The target is a cadherin domain of human cadherin-23: SPQYQLLTVPEHSPRGTLVGNVTGAVDADEGPNAIVYYFIAAGNEEKNFHLQPDGCLLVLRDLDREREAIFSFIVKASSNRSWTPPRGPSPTLDLVADLTLQEVRVVLEDINDQPPRF

The starting binder is a nanobody (VHH): QVQLQESGGGLVQPGGSLRLSCAASGFTISDHLMYWVRQAPEKGLEWVSTIFDDGSLTYYKESVKGRFTVSRDNAKNTLYLQMNSLKPEDAAQYYCATELTDSHGYLVRYRGQGTQVTVSS

Predicted complex (target, then binder):
């Protein structure tokens, strides 16, 4: 299904803030598939977020809604021992055909970040 | 050339301790989040621990909390994992990892060759 997972986090959240868990690209079953890991395959080139292999998404940088309010990236779920993301442009990321891929969008929630003025 | 080299693995008895090291070259770890993952035979890759660039925040997989301690020495460009109270289920190849921006602006994930931890039953 060509769906995306939507997460929200307040702008200016401290580094290390948990945005949410990125799950649902591959259903777990009993046994070896219960050991699934996640990584960002594309879209996080400025290192705004860190995706831990267990699916926890963390803030890495101070994010300002006035600069960029929505971030979009592609996550891959894998039980494969070969843990190397593709290099360069991502020529083979097919969200429709590859059910291990999931688009994730993070929307920054607005807070009042205007300084007081006289 | 970016390289990560893990060391310090070995054979220990249950309840024993090991200290893993990860020497980095070709980049300065002080600017980057670092993490440890492990892989047992016939198993997928499993995240173990994460440490932020200045060491101020650390995170652990629930099953290793209280037993493992991640640390970094930015002056020596080295990441550490102190593993105490080791259990047979901790036996795995351990890798350190990071994500760096390449010359074209893309994130590339790097890991070392790994170091083997074996816990005899």
């Amino acid at each position: 299904s060509p769906q995306y997972q939507l997460l929200t986090v307040p702008e200016h959240s401290p580094r290390g803030t948990l945005v949410g868990n990125v799950t649902g690209a591959v259903d777990a079953d009993e046994g070896p598939n219960a050991i699934v890991y996640y990584f960002i395959a594309a879209g996080n080139e400025e290192k705004n977020f860190h995706l831990q292999p267990d699916g926890c998404l963390l803030v890495l940088r101070d994010l300002d809604r006035e600069r960029e309010a929505i971030f979009s990236f592609i996550v891959k779920a894998s039980s494969n021992r070969s843990w190397t993301p593709p290099r360069g442009p991502s020529p083979t990321l097919d969200l429709v055909a590859d059910l291990t891929l999931q688009e994730v969008r993070v929307v920054l929630e607005d807070i009042n970040d205007q300084p007081p003025r006289f | 050339q970016v390289q990560l080299q893990e060391s310090g693995g070995g054979l220990v008895q249950p309840g024993g301790s090991l200290r893993l090291s990860c020497a980095a070259s070709g980049f300065t770890i002080s600017d980057h989040l670092m993490y440890w993952v492990r892989q047992a035979p016939e198993k997928g890759l499993e995240w173990v621990s994460t440490i932020f660039d200045d060491g101020s925040l650390t995170y652990y997989k629930e099953s290793v909390k209280g037993r493992f301690t991640v640390s970094r020495d930015n002056a020596k460009n080295t990441l550490y994992l102190q593993m105490n109270s080791l259990k047979p289920e901790d036996a795995a190849q351990y890798y350190c990892a990071t994500e760096l921006t390449d010359s074209h602006g893309y994130l590339v994930r790097y890991r070392g060759q790994g170091t083997q931890v074996t816990v005899s039953s």

The site combines strands and loops. The target's strands offer aromatic and aliphatic side chains, including Y37, F39 and L58, along with the polar H50 and Q52. Its loops add R15, G16, K47, P53, L60 and W83, among others. Residues are numbered sequentially along each chain, not by an antibody scheme.

All structures and outcomes here are computed predictions, and none has been tested in the lab. Each step makes one mutation in the parent, the best design so far, and is compared with it.

What does L33I do in the binder's CDR1? It is predicted to improve binding and gives a new parent. The starting design cannot be placed on the target with confidence, whereas this variant can, with I33 resting against the target's H50. Leucine and isoleucine are equal in size and similarly hydrophobic, so the difference probably lies in shape: isoleucine branches closer to the backbone.

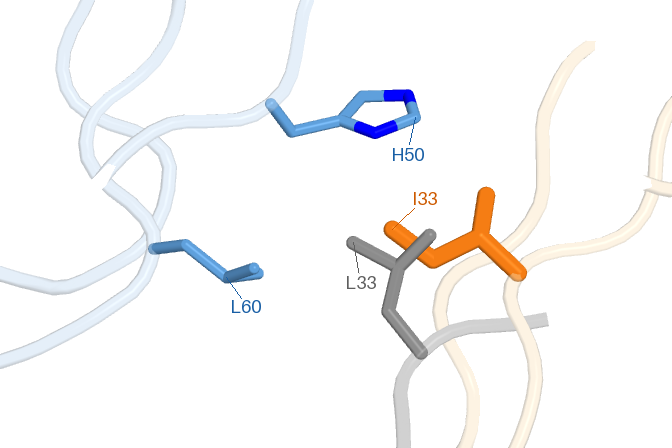
L33I is shown with the old side chain in gray, the new one in orange, and target residues H50 and L60 in blue. Dashes in these pictures mark polar contacts in a single prediction; some don't hold up in repeat predictions, and the text doesn't count them.

How does L107P, in CDR3, fare? It ranks higher and is carried forward. The leucine only grazes the target's F39 and I40, and the proline makes no consistent contact at all. The binder shifts on the target, but the contacts at this position do not explain the gain.

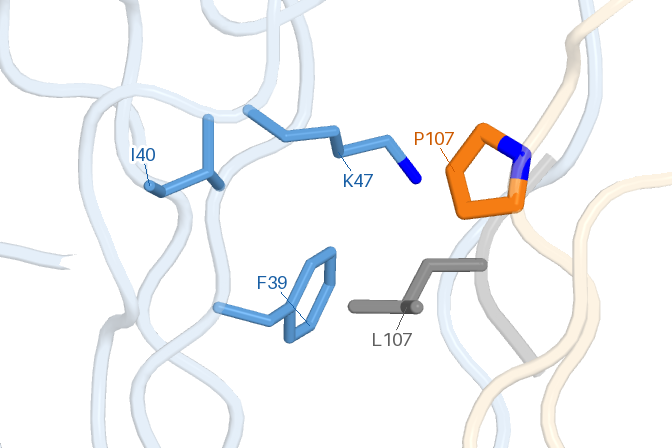
L107P is shown with target residues F39, I40 and K47.

What happens with Y35N in CDR1? The variant ranks lower, so the parent keeps its tyrosine. That residue hydrogen-bonds to the target's H50 and lies against H50, P53 and W83, while the shorter asparagine hardly reaches H50 and P53. The binder's I33 and W47 pick up contacts, but its T50 loses both its hydrogen bond and its packing with the target's Q52. In this parent, the losses seem to outweigh the gains.

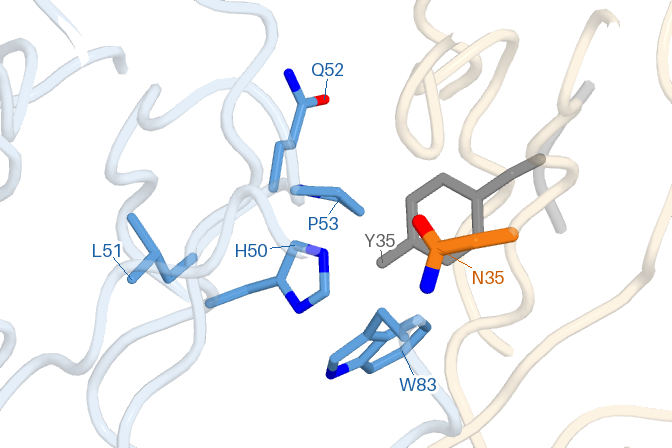
Y35N appears with target residues H50, L51, Q52, P53 and W83.

And Y35D, at the same position? It ranks far worse. The tyrosine's contacts with the target's H50, P53 and W83 give way to a complex that cannot be modelled reliably. Aspartate is about the size of asparagine, so the extra damage plausibly comes from placing a negative charge inside the interface.

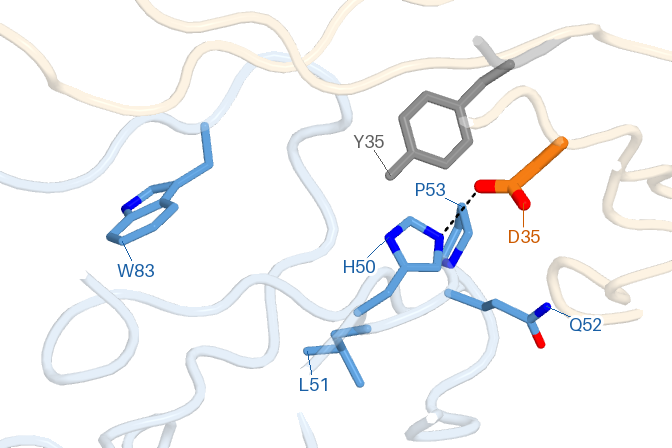
Y35D appears with target residues H50, L51, Q52, P53 and W83.

What is the effect of P107D in CDR3? It ranks about the same, and the proline stays. Where proline has no regular partner, aspartate forms a salt bridge with the target's K47. The binder also moves, gaining contacts through its I33 and Y106 while its L45, A97 and R109 come off the target's W83. These changes may cancel out. Since two such different residues do equally well, the earlier gain here may owe more to removing leucine than to adding proline.

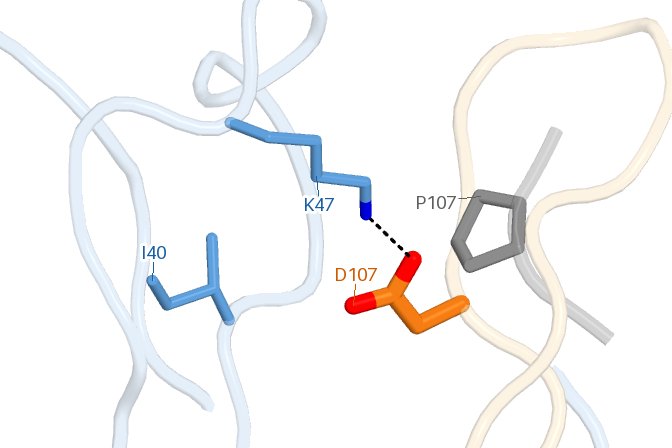
P107D is drawn with the target's I40 and K47.

How does I33Y compare with the parent? It is a far poorer predicted binder. Isoleucine sits against the target's H50, but with tyrosine there is no dependable binding arrangement. Together with the leucine result, this suggests that this CDR1 position needs a compact side chain of a particular shape.

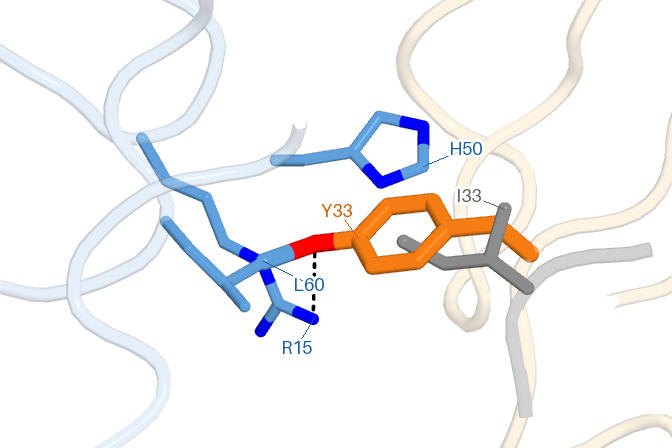
I33Y is drawn with the target's R15, H50 and L60.

What about Y59W, in CDR2? It is predicted to impair binding and is set aside. The tyrosine touches the target's L58 and hydrogen-bonds to the backbone of its G16. Tryptophan keeps the L58 contact and adds the target's Q52, but gives up that bond, the likeliest cost. Elsewhere, binder I33 gains target L60, and binder Y35 loses target P53.

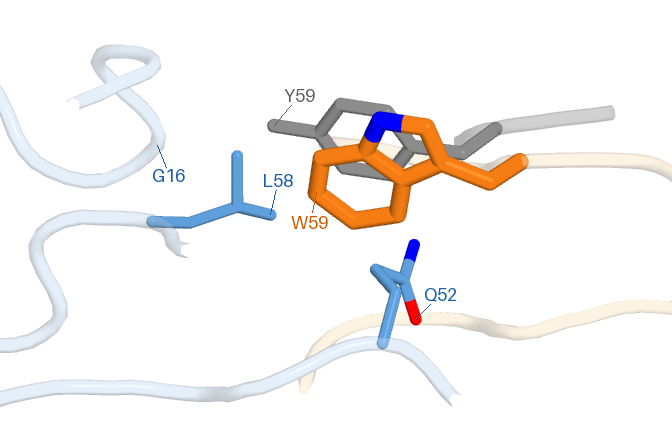
This close-up shows Y59W with target residues G16, Q52 and L58.

What follows when Y106G removes a ring from CDR3? The ranking is essentially unchanged, and so the parent stands. Tyrosine leans on the target's G88, whereas glycine has no lasting contact. That ring's packing appears to contribute little in this parent.

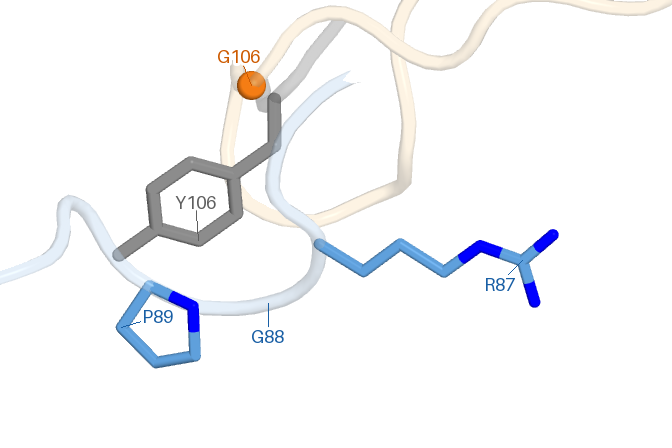
Y106G is shown with target residues R87, G88 and P89.

Where does T101E, also in CDR3, land? It comes out about level with the parent and is not kept. Threonine just brushes the target's K47, while the longer glutamate lies along it and forms a salt bridge. The binder's L57 also meets the target's R15. A charge pair at a protein surface competes with water, which may be why pairing with K47 again brings no clear benefit.

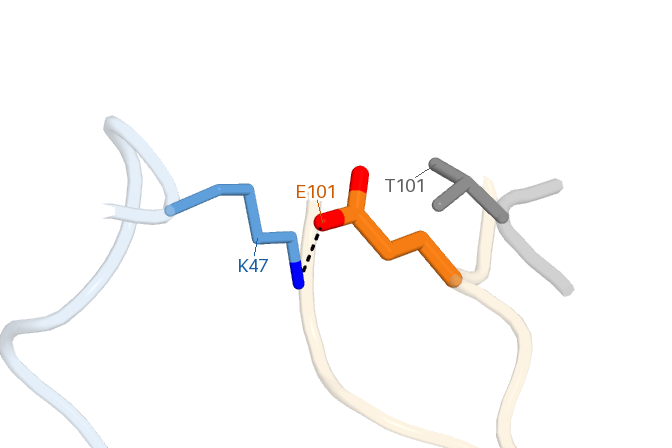
T101E is shown with the target's K47.

How does R109I, further along CDR3, turn out? It is neither superior nor inferior by the score, so arginine remains. Arginine contacts the target's F39 and W83, and isoleucine only W83. The binder's V37 gains a contact with that tryptophan as its L45 and A97 lose theirs, and its E99 forms a salt bridge with the target's K47. This looks like an even trade, and suggests that the arginine's charge is dispensable.

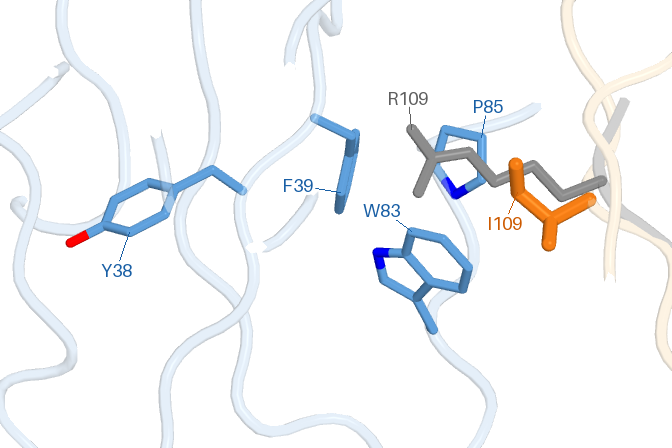
R109I appears with target residues Y38, F39, W83 and P85.

What does F52E do in CDR2? It ranks far lower. The phenylalanine nestles against the target's R15, L58 and L60, a good setting for a ring, with two leucines and the long arm of an arginine. The glutamate variant has no convincing placement. Although it could in principle pair with R15, its charge is probably a poor match for the leucines.

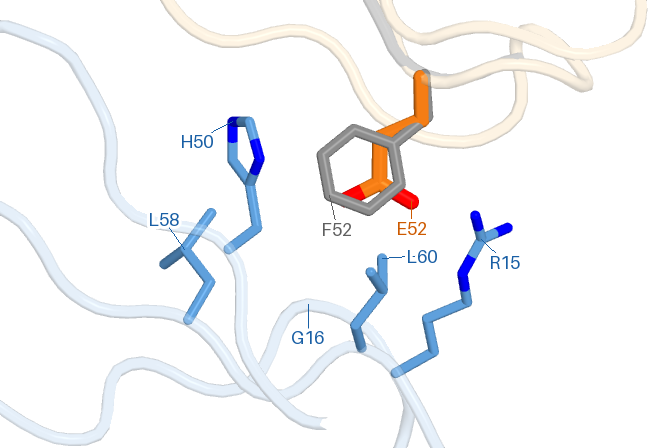
F52E, laid onto the parent's pose, is shown with target residues R15, G16, H50, L58 and L60.

And F52V, with a small hydrophobic side chain? This too is far inferior by the score, and the complex again becomes uncertain. Valine is presumably too short to span the target's R15, L58 and L60 as the ring does. Being hydrophobic does not seem to be enough here.

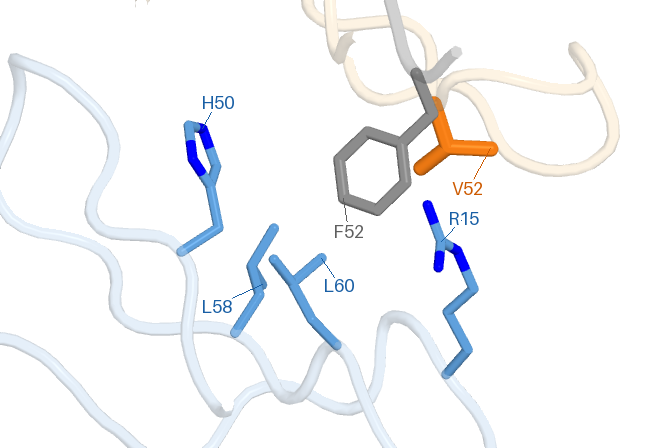
F52V is drawn with the target's R15, H50, L58 and L60.

What comes of R109P in CDR3? It ranks better and becomes the parent, alongside I33 and P107. Proline keeps arginine's contacts with the target's F39 and W83, adds its Y37, and makes a backbone hydrogen bond to W83. The binder settles differently, bringing its L57 onto target R15 and its P107 onto target A41. Proline rings often sit well on aromatic faces, and this one may also hold the backbone in a way that neither arginine nor isoleucine does.

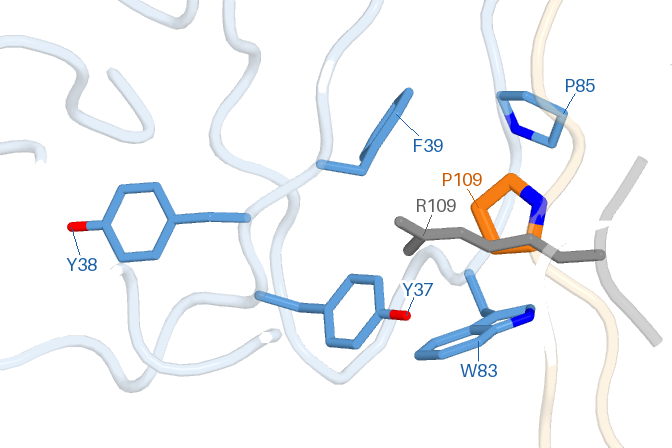
R109P is shown with target residues Y37, Y38, F39, W83 and P85.

How does T50V, in CDR2, affect things? It is predicted to impair binding severely. Threonine both touches and hydrogen-bonds to the target's Q52, while the valine variant finds no reliable position. Valine has nearly the same shape, with a methyl in place of the hydroxyl, so the hydrogen bond is the probable difference.

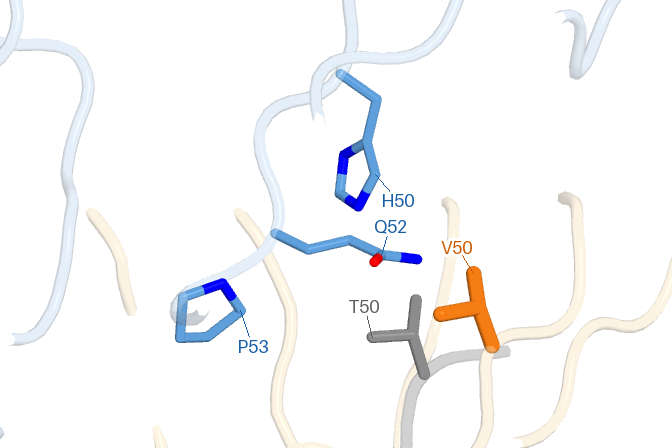
T50V appears with target residues H50, Q52 and P53.

What about T50P? It also ranks far worse, with no trustworthy model of the complex. Like valine, proline lacks a hydroxyl to offer the target's Q52, and it may distort the binder's backbone as well.

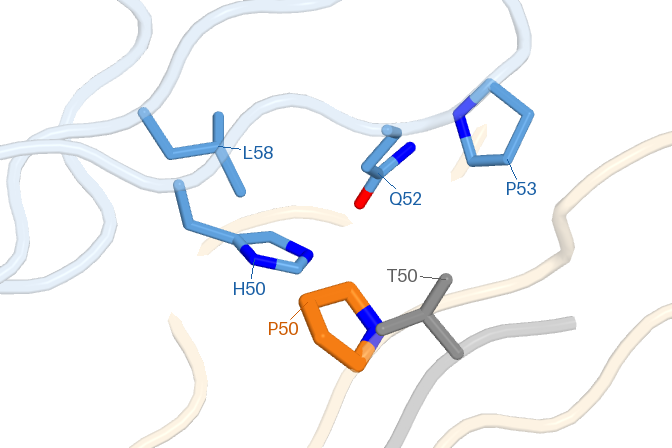
T50P appears with target residues H50, Q52, P53 and L58.

What happens when Y35F takes a hydroxyl out of CDR1? The variant roughly ties with the parent and is not adopted. Phenylalanine loses the hydrogen bond to the target's H50 but still rests on H50 and P53, and the binder's L45 gains a contact with the target's Y37. Unlike the bond from binder T50, this one seems expendable.

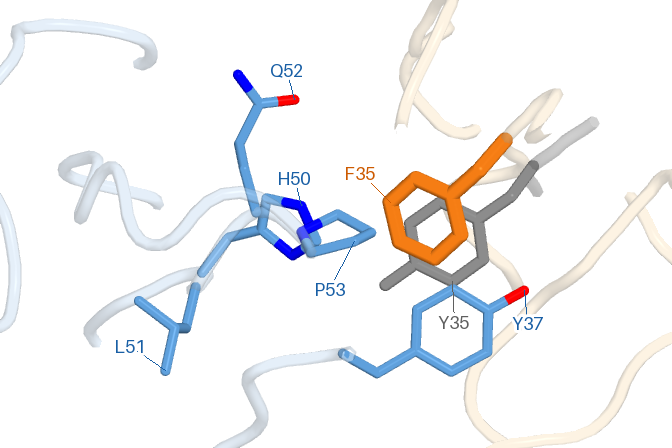
Y35F is drawn with the target's Y37, H50, L51, Q52 and P53.

How does Y35N fare in the current parent? It gives a better predicted binder and is kept. Asparagine gives up tyrosine's bond and packing with the target's H50 but holds on to P53. Binder L45 gains target Y37 and binder F52 gains target G16, while binder L57 eases off target R15.

The same mutation ranks lower in the earlier parent, which differs only in lacking R109P. With proline there, the tyrosine has no contact with the target's W83 to lose, and the bond from binder T50 to target Q52 survives the mutation. The shifted pose plausibly accounts for the reversal.

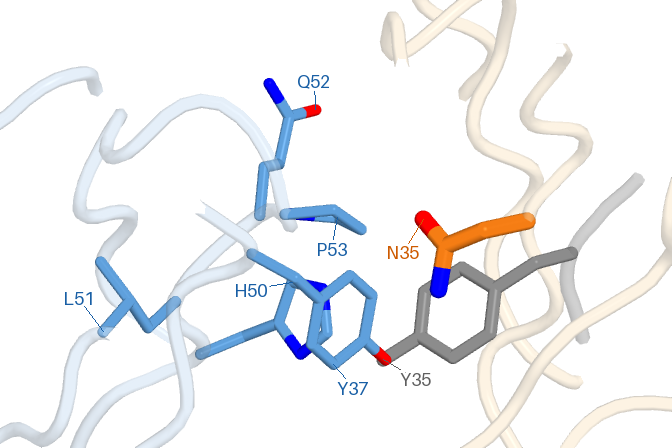
Y35N is drawn with the target's Y37, H50, L51, Q52 and P53.

What is the result of Y59E in CDR2? It ranks far lower. Tyrosine bonds to the backbone of the target's G16 and covers its L58, whereas the glutamate variant cannot be docked with confidence. Glutamate is probably ill suited to both jobs, which would fit the milder penalty for tryptophan, where the packing survives.

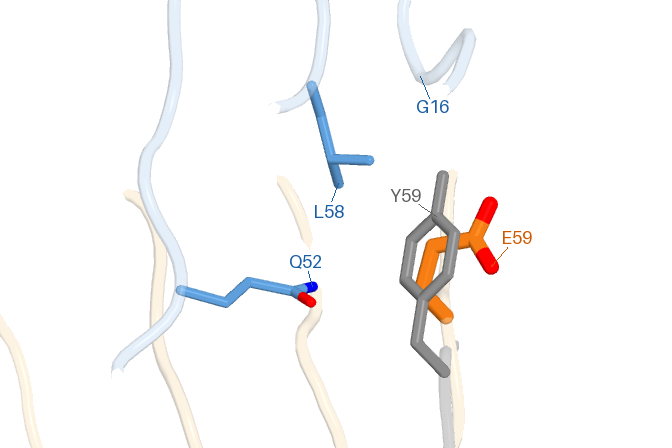
Y59E is shown with target residues G16, Q52 and L58.

And L57T, nearby in CDR2? It is a much poorer predicted binder. Leucine makes only glancing contact with the target's R15 and G16, yet with threonine the binder's position becomes uncertain. Such light contacts do not explain so large a drop.

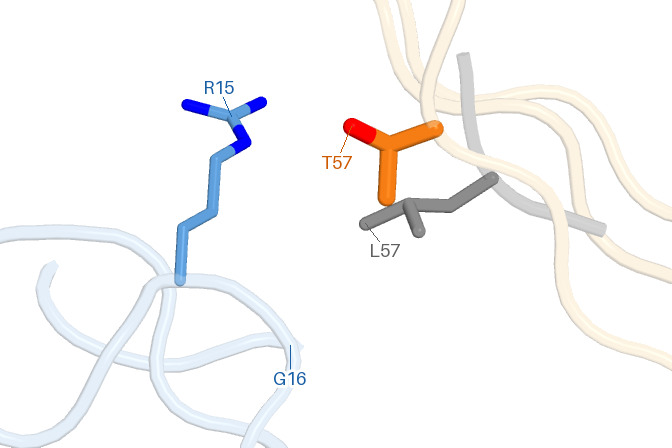
L57T is shown with target residues R15 and G16.

The best design of the series carries L33I, Y35N, L107P and R109P: QVQLQESGGGLVQPGGSLRLSCAASGFTISDHIMNWVRQAPEKGLEWVSTIFDDGSLTYYKESVKGRFTVSRDNAKNTLYLQMNSLKPEDAAQYYCATELTDSHGYPVPYRGQGTQVTVSS

It ranks far better than the start, and its interface is predicted with moderate confidence.

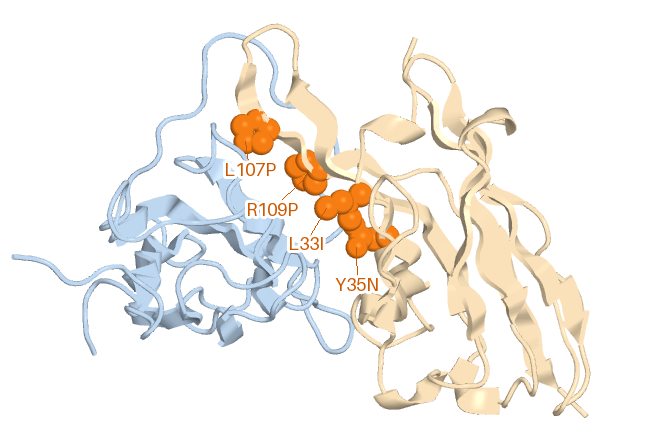
The whole final complex shows the target in pale blue and the binder in pale orange, with side chains that differ from the start as orange spheres.

Taken together, the predictions favor a binder that leans heavily on CDR2. They call for an aromatic ring at binder position 52, spread over the target's R15, G16, L58 and L60, and a threonine at 50 to hydrogen-bond to the target's Q52. Tyrosine is preferred at binder position 59, where it both covers target L58 and bonds to the G16 backbone. Leucine is favored over threonine at 57, for unclear reasons. The binder's D53 adds a salt bridge to target R15, and its framework residues V37, L45, W47 and R111 add packing, though no step tests these.

Around that core, the predictions favor compact side chains: isoleucine at binder position 33 against the target's H50 and L60, and proline at 109 against the target's Y37 and F39. Asparagine is best at binder position 35, but only with that proline in place. At 107, proline ranks above leucine, and aspartate does about as well as proline in the parent where it is tried.

The choices to avoid in the binder are acidic residues at 35, 52 and 59, tyrosine at 33, valine at 52, tryptophan at 59, and losing the hydroxyl at 50. Extra salt bridges to the target's K47 bring no predicted gain. What this surface appears to reward is close-fitting packing, supported by a few well-placed hydrogen bonds.